# Designing a minibinder for Campylobacter acyl carrier protein

Target sequence: MNKKEFLNALEEILNVPQNSLNENDKLDDFEEWDSIAYLEITVLFSKEFSIDVKPEEIKLSSTVKDLLGVCKLC

Starting binder: SSRLARTFADFAEFMAEKTGNEEFYEFAEEIQNNPMSDEELMERMVDFLEEVIPNDGGLSDEEKELIDLVFEAYEKFKKKKEKKKKKNQ

The two are predicted to dock like this:
């Protein structure tokens, strides 16, 4: 999964328009940034990147760029 | 509701693959084939998890962390429902 594909998946999870996310966007600004999003992202990281990260690490991400760093797409 | 249904279906399919428990696949199929409100989905998921989780805790730490996220979402959903009742005055 490449960076564009990941951002598109994240836009769906956050219920925002395609191509609307920027790396410096703060995740806490999105209403859909909650336990449901953490769950979906954890499953996504395992299935698409073979990365088993703890939901706590996802919850602590501040920006879209931080999530890209977890899956090494920065 | 479709966001929650998709997330819970993805979670259930993932848990089925991780645990080998086919009841998770059956749950994923149930929610995909039977449209439900977010309230109905939350209640059905919590009931399902309470039925299939072994009492002796045979789940991995990773599986338990994901289940914890479901219960956190349920508690937030209940609090939101309570606040909505108070504002109906």
């Amino acid at each position: 999964m490449n960076k564009k594909e990941f951002l598109n998946a994240l836009e769906e999870i956050l219920n925002v328009p395609q191509n609307s996310l920027n790396e410096n966007d703060k995740l806490d600004d999105f209403e859909e940034w909650d336990s449901i999003a953490y769950l979906e992202i954890t499953v996504l990281f395992s299935k698409e990147f073979s990365i088993d990260v703890k939901p706590e690490e996802i919850k602590l991400s501040s920006t879209v760029k931080d999530l890209l760093g977890v899956c090494k797409l920065c | 509701s479709s966001r929650l249904a998709r997330t819970f279906a993805d979670f259930a399919e993932f848990m089925a693959e991780k645990t080998g428990n086919e009841e998770f696949y059956e749950f994923a199929e149930e929610i995909q084939n039977n449209p439900m409100s977010d309230e109905e989905l939350m209640e059905r998921m919590v009931d399902f998890l309470e039925e299939v989780i072994p009492n002796d805790g045979g789940l991995s730490d990773e599986e338990k962390e994901l289940i914890d996220l479901v219960f956190e979402a349920y508690e937030k959903f209940k609090k939101k429902k309570e606040k909505k009742k108070k504002k109906n005055q």

All structures and binding effects here are a model's predictions, plausible but unmeasured.

## Step 1: arginine 3 to tyrosine, phenylalanine 14 to tryptophan, alanine 73 to phenylalanine

Problem: What do these aromatics in binder helices 1 and 4 do?

Solution: Predicted affinity holds about level, so the starting design remains the current lead. Trp14 hydrogen-bonds to target Ser46 and Phe73 reaches target Asp34, but Tyr3 loses arginine's bond to the target's Ile13 backbone. Gains and losses may cancel.

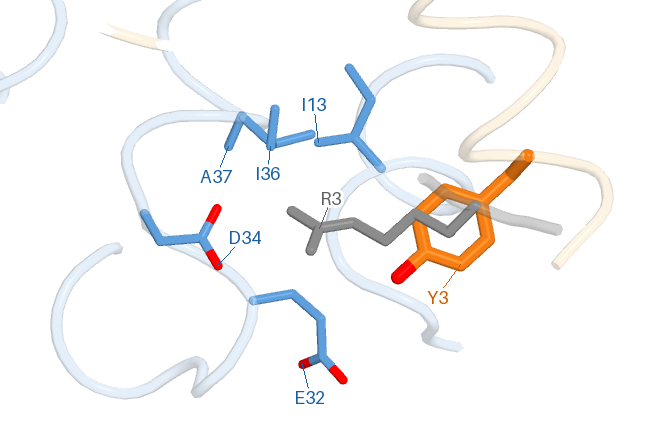
Arginine 3 to tyrosine near target Ile13, Glu32 and Asp34, with the old side chain gray, the new orange and target residues blue. In every panel, a dashed line is a polar contact in that particular model; the text goes by what most predictions agree on, which may be fewer bonds.

## Step 2: phenylalanine 14 to alanine, glutamate 62 to asparagine, alanine 73 to asparagine

Problem: How does this mix of small and polar residues fare?

Solution: The calculation disfavors it. Ala14 gives up most of the ring's contact with target Val43 and Ser46. That may outweigh Asn73's hydrogen bond to target Ser35 and the removal of a negative charge beside target Asp52.

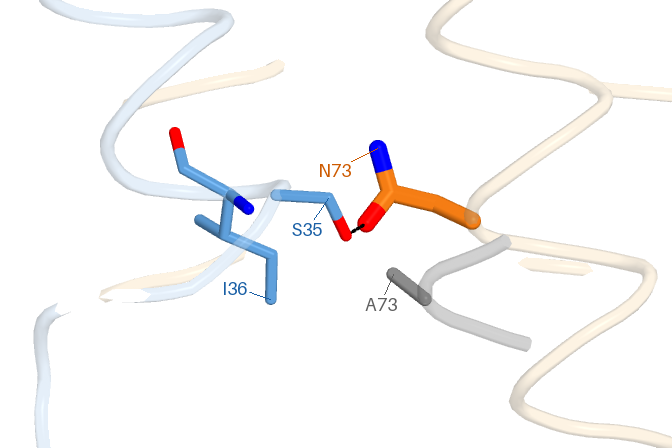
Alanine 73 to asparagine beside target Ser35 and Ile36.

## Step 3: threonine 7 to alanine

Problem: What follows from shortening this helix 1 side chain?

Solution: Predicted affinity rises, making this the current lead. Threonine touched target Ile36 and Leu39 and hydrogen-bonded to Glu40; alanine only rests against Glu40. Binder Phe14 now reaches target Lys47, so the small, helix-friendly residue may let the helix settle better.

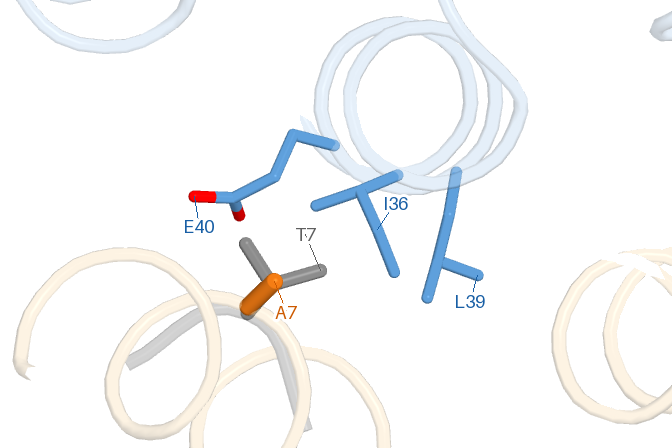
Threonine 7 to alanine beside target Ile36, Leu39 and Glu40.

## Step 4: phenylalanine 11 to leucine, glutamate 17 to leucine, glutamate 65 to aspartate

Problem: How do these substitutions across helices 1 and 4 compare?

Solution: The calculation is indifferent, and the current lead stays. Leu11 preserves the hydrophobic contact with target Leu39, Asp65 still meets target Pro55, and Leu17 loses only a faint touch on target Lys47.

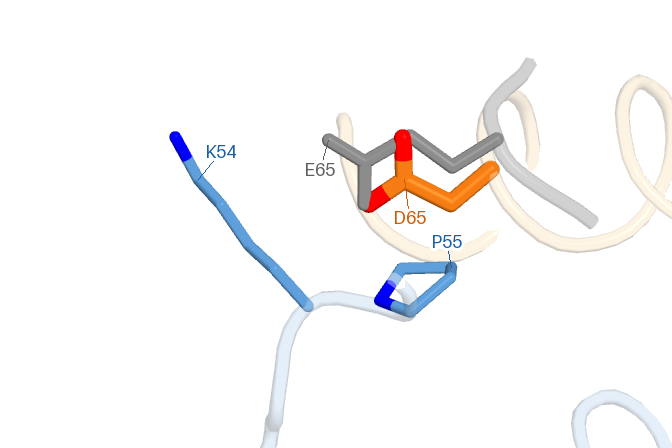
Glutamate 65 to aspartate near target Lys54 and Pro55.

## Step 5: lysine 18 to arginine

Problem: Does the type of positive side chain matter here in helix 1?

Solution: Predicted affinity barely moves, so lysine stays. It only grazes target Ser46, whereas arginine forms a salt bridge with target Asp52. Binder Phe14 loses target Lys47, possibly offsetting that gain.

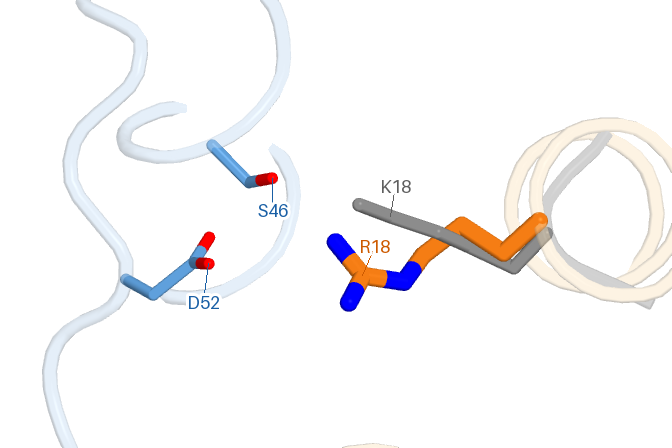
Lysine 18 to arginine near target Ser46 and Asp52.

## Step 6: glutamate 17 to aspartate, lysine 18 to phenylalanine, glutamate 62 to asparagine

Problem: What happens when helices 1 and 4 each give up a charge?

Solution: The design is less likely to bind, by the model. Asp17 and Phe18 find no steady partner, Asn62 only brushes target Asp52 and Lys54, and binder Phe14 loses target Lys47. No single substitution can be blamed.

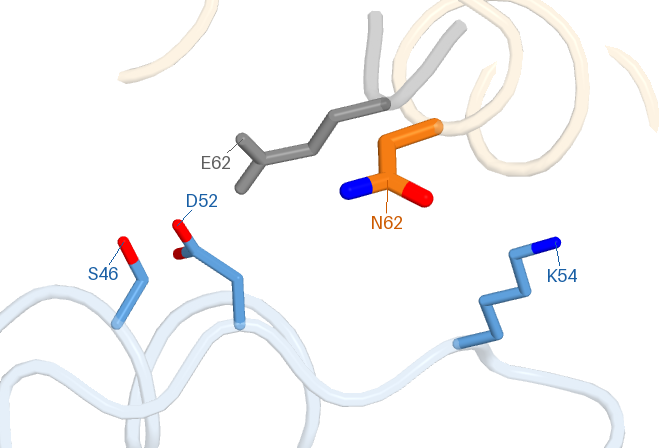
Glutamate 62 to asparagine near target Ser46, Asp52 and Lys54.

## Step 7: lysine 79 to alanine

Problem: What does trimming this helix 4 residue do?

Solution: Predicted affinity is essentially unchanged, and lysine stays. Neither side chain makes lasting contact with the target.

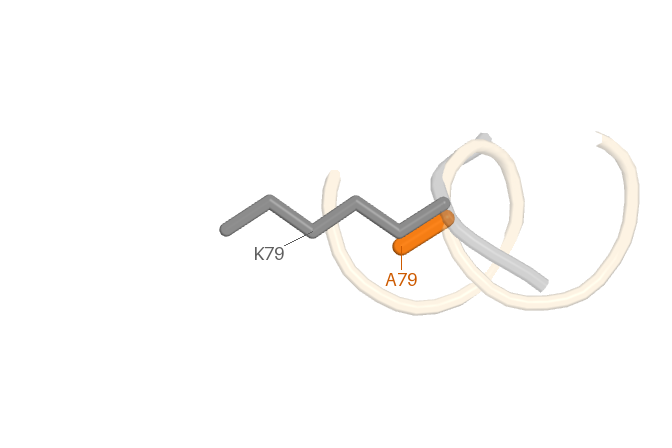
Lysine 79 to alanine, with no target residue close enough to draw.

## Step 8: phenylalanine 14 to tyrosine

Problem: How does a hydroxyl on this helix 1 ring fare?

Solution: The calculation shows no clear preference, so phenylalanine stays. Tyrosine loses target Lys47 but still covers Val43 and Ser46, a partly polar patch that seems to tolerate a hydroxyl.

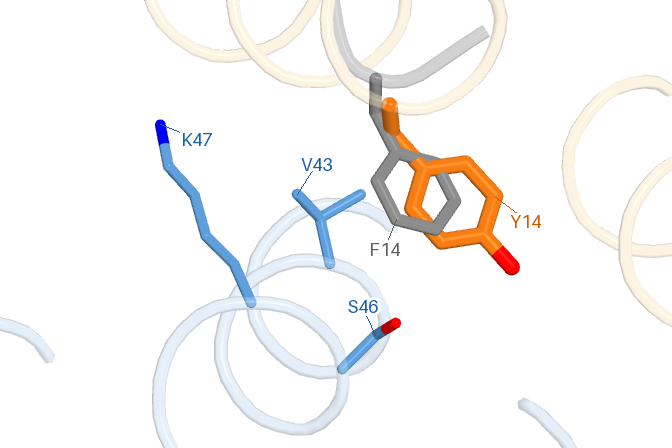
Phenylalanine 14 to tyrosine beside target Val43, Ser46 and Lys47.

## Step 9: aspartate 10 to arginine

Problem: What does reversing this helix 1 charge do?

Solution: The calculation favors it, and it becomes the current lead. Aspartate sat against the like-charged target Glu40; arginine forms salt bridges with both Glu40 and Glu12. Turning repulsion into attraction apparently outweighs binder Arg6 losing its bridge to Glu12.

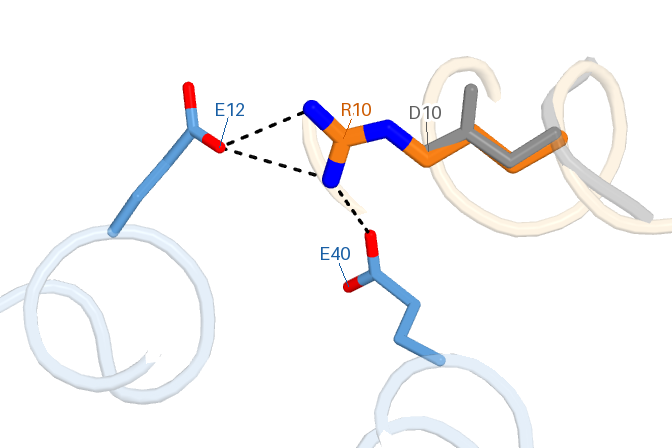
Aspartate 10 to arginine near target Glu12 and Glu40.

## Step 10: phenylalanine 11 to tyrosine

Problem: What does a hydroxyl do on this other helix 1 ring?

Solution: Predicted affinity falls sharply. Both rings lie against target Leu39, so the contacts do not explain it. Burying a hydroxyl without a hydrogen-bond partner is a plausible cost, consistent with nonpolar leucine being tolerated in step 4.

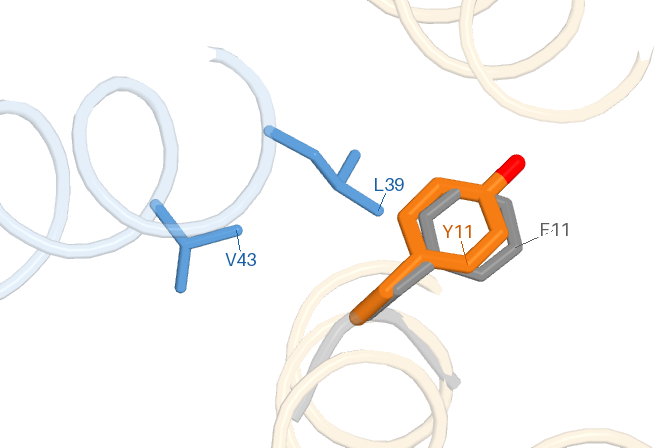
Phenylalanine 11 to tyrosine beside target Leu39 and Val43.

## Step 11: arginine 6 to valine, alanine 73 to glutamate, lysine 76 to valine

Problem: How does this shift toward negative charge compare?

Solution: The calculation disfavors it. Val6 forfeits arginine's salt bridge with target Glu40, Glu73 puts a like charge near target Asp34, and Val76 loses a slight contact with Asp34. Each could contribute on this acidic surface.

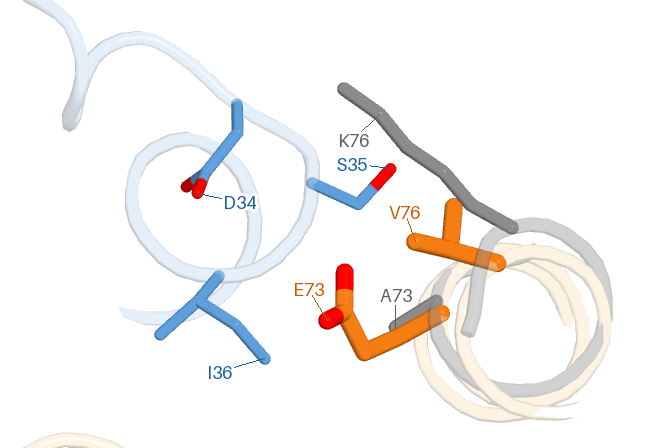
Alanine 73 to glutamate and lysine 76 to valine near target Asp34, Ser35 and Ile36.

## Step 12: arginine 6 to histidine

Problem: What happens with histidine at this helix 1 position?

Solution: Predicted affinity falls. Histidine, shorter and mostly neutral, offers target Glu40 a hydrogen bond in place of a salt bridge. Binder Arg10 also loses its bridges to target Glu12 and Glu40, suggesting that the arginines work together.

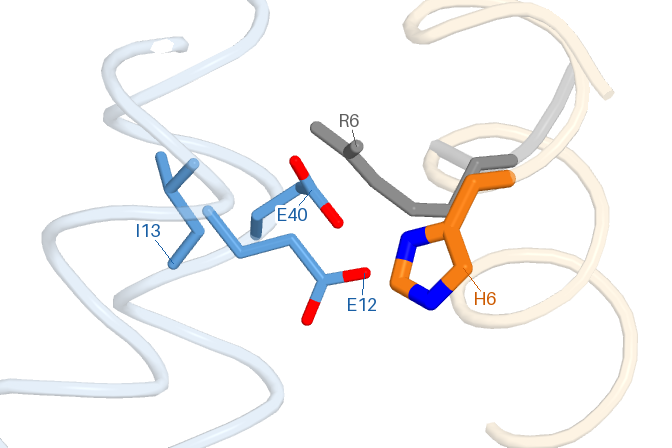
Arginine 6 to histidine near target Glu12, Ile13 and Glu40.

## Step 13: lysine 18 to arginine

Problem: How does this substitution fare with binder Arg10 present?

Solution: Predicted affinity again holds steady, and lysine stays. The bridge to target Asp52 returns, this time with no contact lost elsewhere. Perhaps exposure to water leaves it worth little.

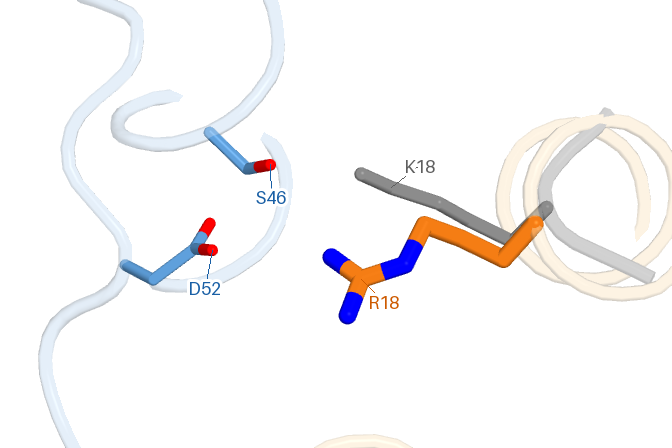
Lysine 18 to arginine beside target Ser46 and Asp52.

## Step 14: arginine 10 to tryptophan

Problem: What comes of exchanging charge for aromatic bulk in helix 1?

Solution: Binding becomes less likely, by the model. Tryptophan leans on target Glu40 and Val43 but gives up the salt bridges with Glu12 and Glu40. Charge pairing seems to matter more here than covered surface.

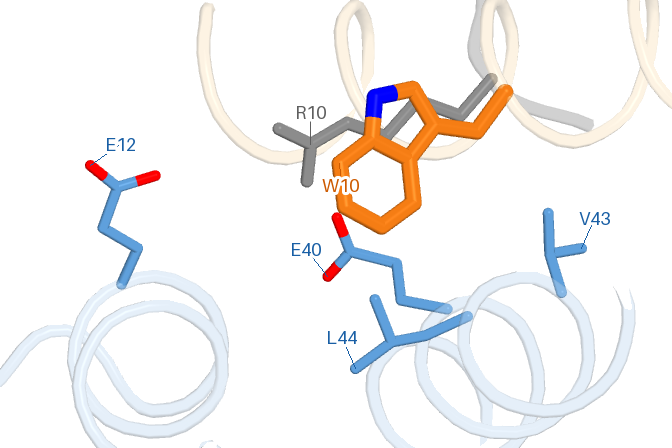
Arginine 10 to tryptophan near target Glu12, Glu40 and Val43.

## Step 15: alanine 7 to valine, glutamate 65 to tryptophan, leucine 66 to phenylalanine

Problem: How do larger side chains in helices 1 and 4 fare?

Solution: The calculation strongly disfavors them. Val7 adds contact with target Ile36 and Trp65 spreads from target Asp52 to Pro55, but Phe66 loses target Leu39. That loss or general crowding may be responsible.

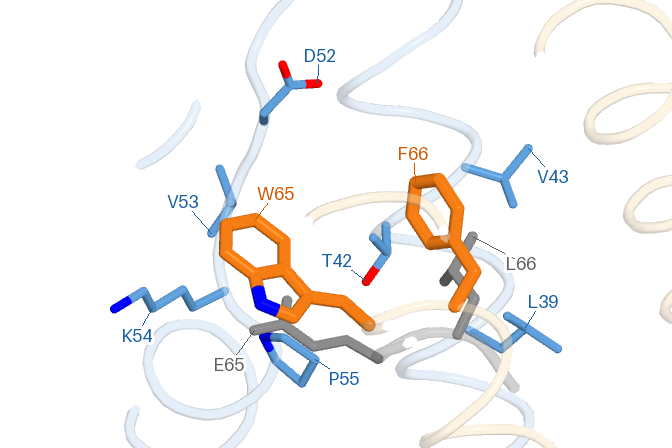
Glutamate 65 to tryptophan and leucine 66 to phenylalanine near target Leu39, Thr42, Lys54 and Pro55.

## Step 16: glutamate 65 to glutamine

Problem: What does neutralizing this helix 4 residue do?

Solution: Predicted affinity is about the same, so glutamate stays. Glutamine keeps target Pro55 and adds Lys54; charge seems unimportant here.

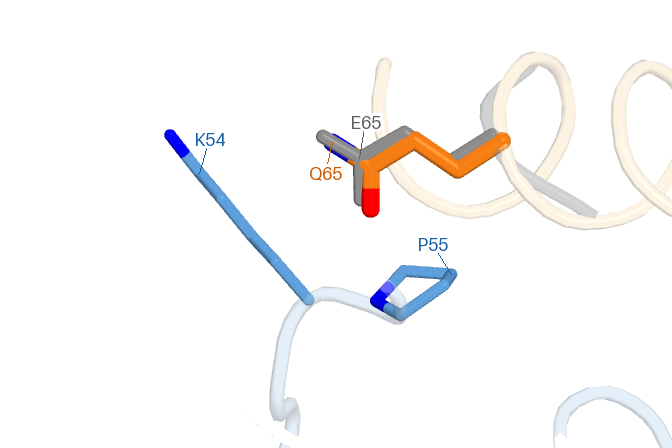
Glutamate 65 to glutamine beside target Lys54 and Pro55.

## Step 17: lysine 18 to arginine, glutamate 62 to phenylalanine, glutamate 65 to glutamine

Problem: How do two familiar substitutions fare alongside a ring in helix 4?

Solution: Predicted affinity rises, and all three enter the current lead. Phe62 removes a like charge beside target Asp52 and extends over Thr42 and Ser46. Arg18 bridges to Asp52, Gln65 keeps target Pro55, and binder Val70 gains target Leu39. Arg18 and Gln65 each made little difference alone, which points to Phe62, though it may need their company.

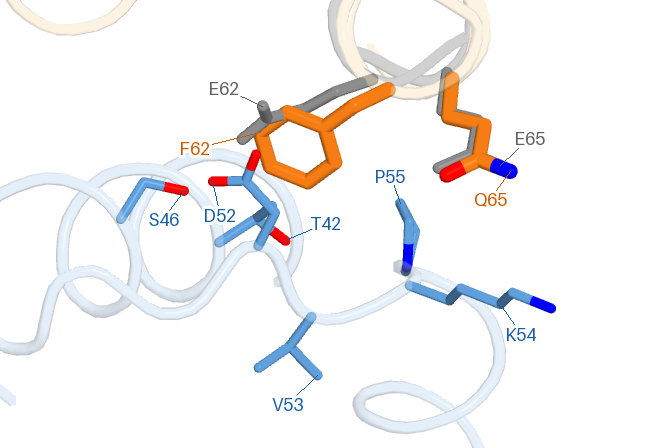
Glutamate 62 to phenylalanine and glutamate 65 to glutamine near target Thr42, Ser46, Asp52 and Pro55.

## Step 18: phenylalanine 11 to tyrosine, leucine 66 to alanine, glutamate 72 to arginine

Problem: What does combining a hydroxyl, a truncation and a charge reversal do?

Solution: The design is far less likely to bind, by the model. Tyr11 was already costly alone. In addition, Ala66 nearly abandons target Leu39 and loses Thr42, while Arg72 loses glutamate's hydrogen bond to target Ser35 and salt bridge with Lys59.

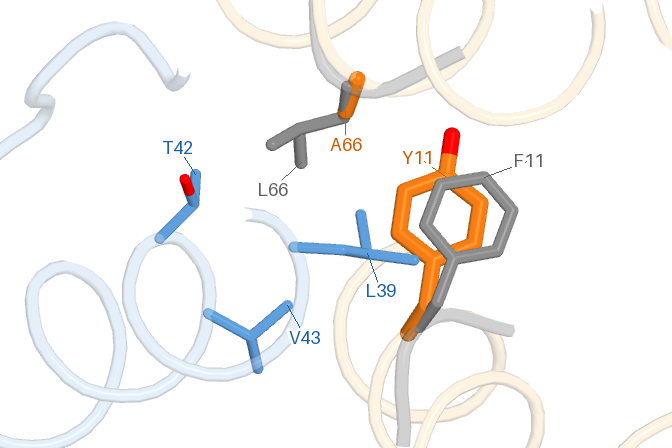
Phenylalanine 11 to tyrosine and leucine 66 to alanine near target Leu39, Thr42 and Val43.

## Step 19: arginine 6 to lysine, phenylalanine 11 to tyrosine, leucine 69 to valine

Problem: How do these chemically similar replacements compare?

Solution: Predicted affinity falls. Lys6 fails to keep the bridge to target Glu40, and the shorter Val69 trades target Tyr38 for Ser35. With Tyr11 also present, their separate effects are unknown.

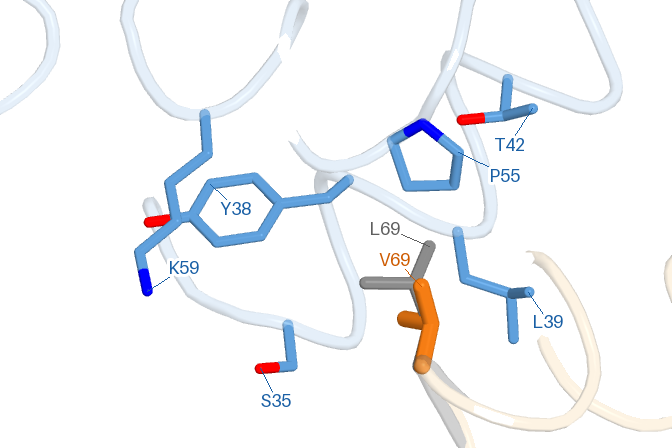
Leucine 69 to valine near target Ser35, Tyr38, Leu39 and Pro55.

## The final design

The best design comes from step 17 and carries Ala7, Arg10, Arg18, Phe62 and Gln65. Its predicted affinity is far above the start's, and its interface is modelled with confidence.

Final sequence: SSRLARAFARFAEFMAERTGNEEFYEFAEEIQNNPMSDEELMERMVDFLEEVIPNDGGLSDFEKQLIDLVFEAYEKFKKKKEKKKKKNQ

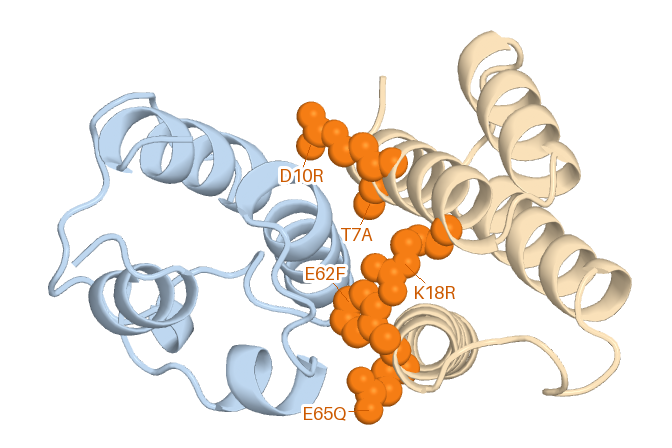
The final complex, with the target pale blue, the binder pale orange and substituted side chains as orange spheres.

## What this target wants

The predictions favor a nonpolar center, with binder Phe8, Phe11, Leu66, Leu69 and Val70 around target Leu39, and Leu4, Phe8 and Ala73 against target Ile36. Binder position 7 does best small. Rings suit positions 14 and, probably, 62, covering target Thr42, Val43 and Ser46.

Around that center, the predictions favor complementary charges: binder Arg6 and Arg10 facing target Glu12 and Glu40, and probably binder Glu72 facing target Lys59. Binder positions 18 and 65 appear more forgiving.

The clearest things to avoid are tyrosine at binder position 11 and giving up Arg6 or Arg10. Resizing Leu66 and placing acids near target Asp34 or Asp52 also look unfavorable, though that evidence comes only from combined substitutions.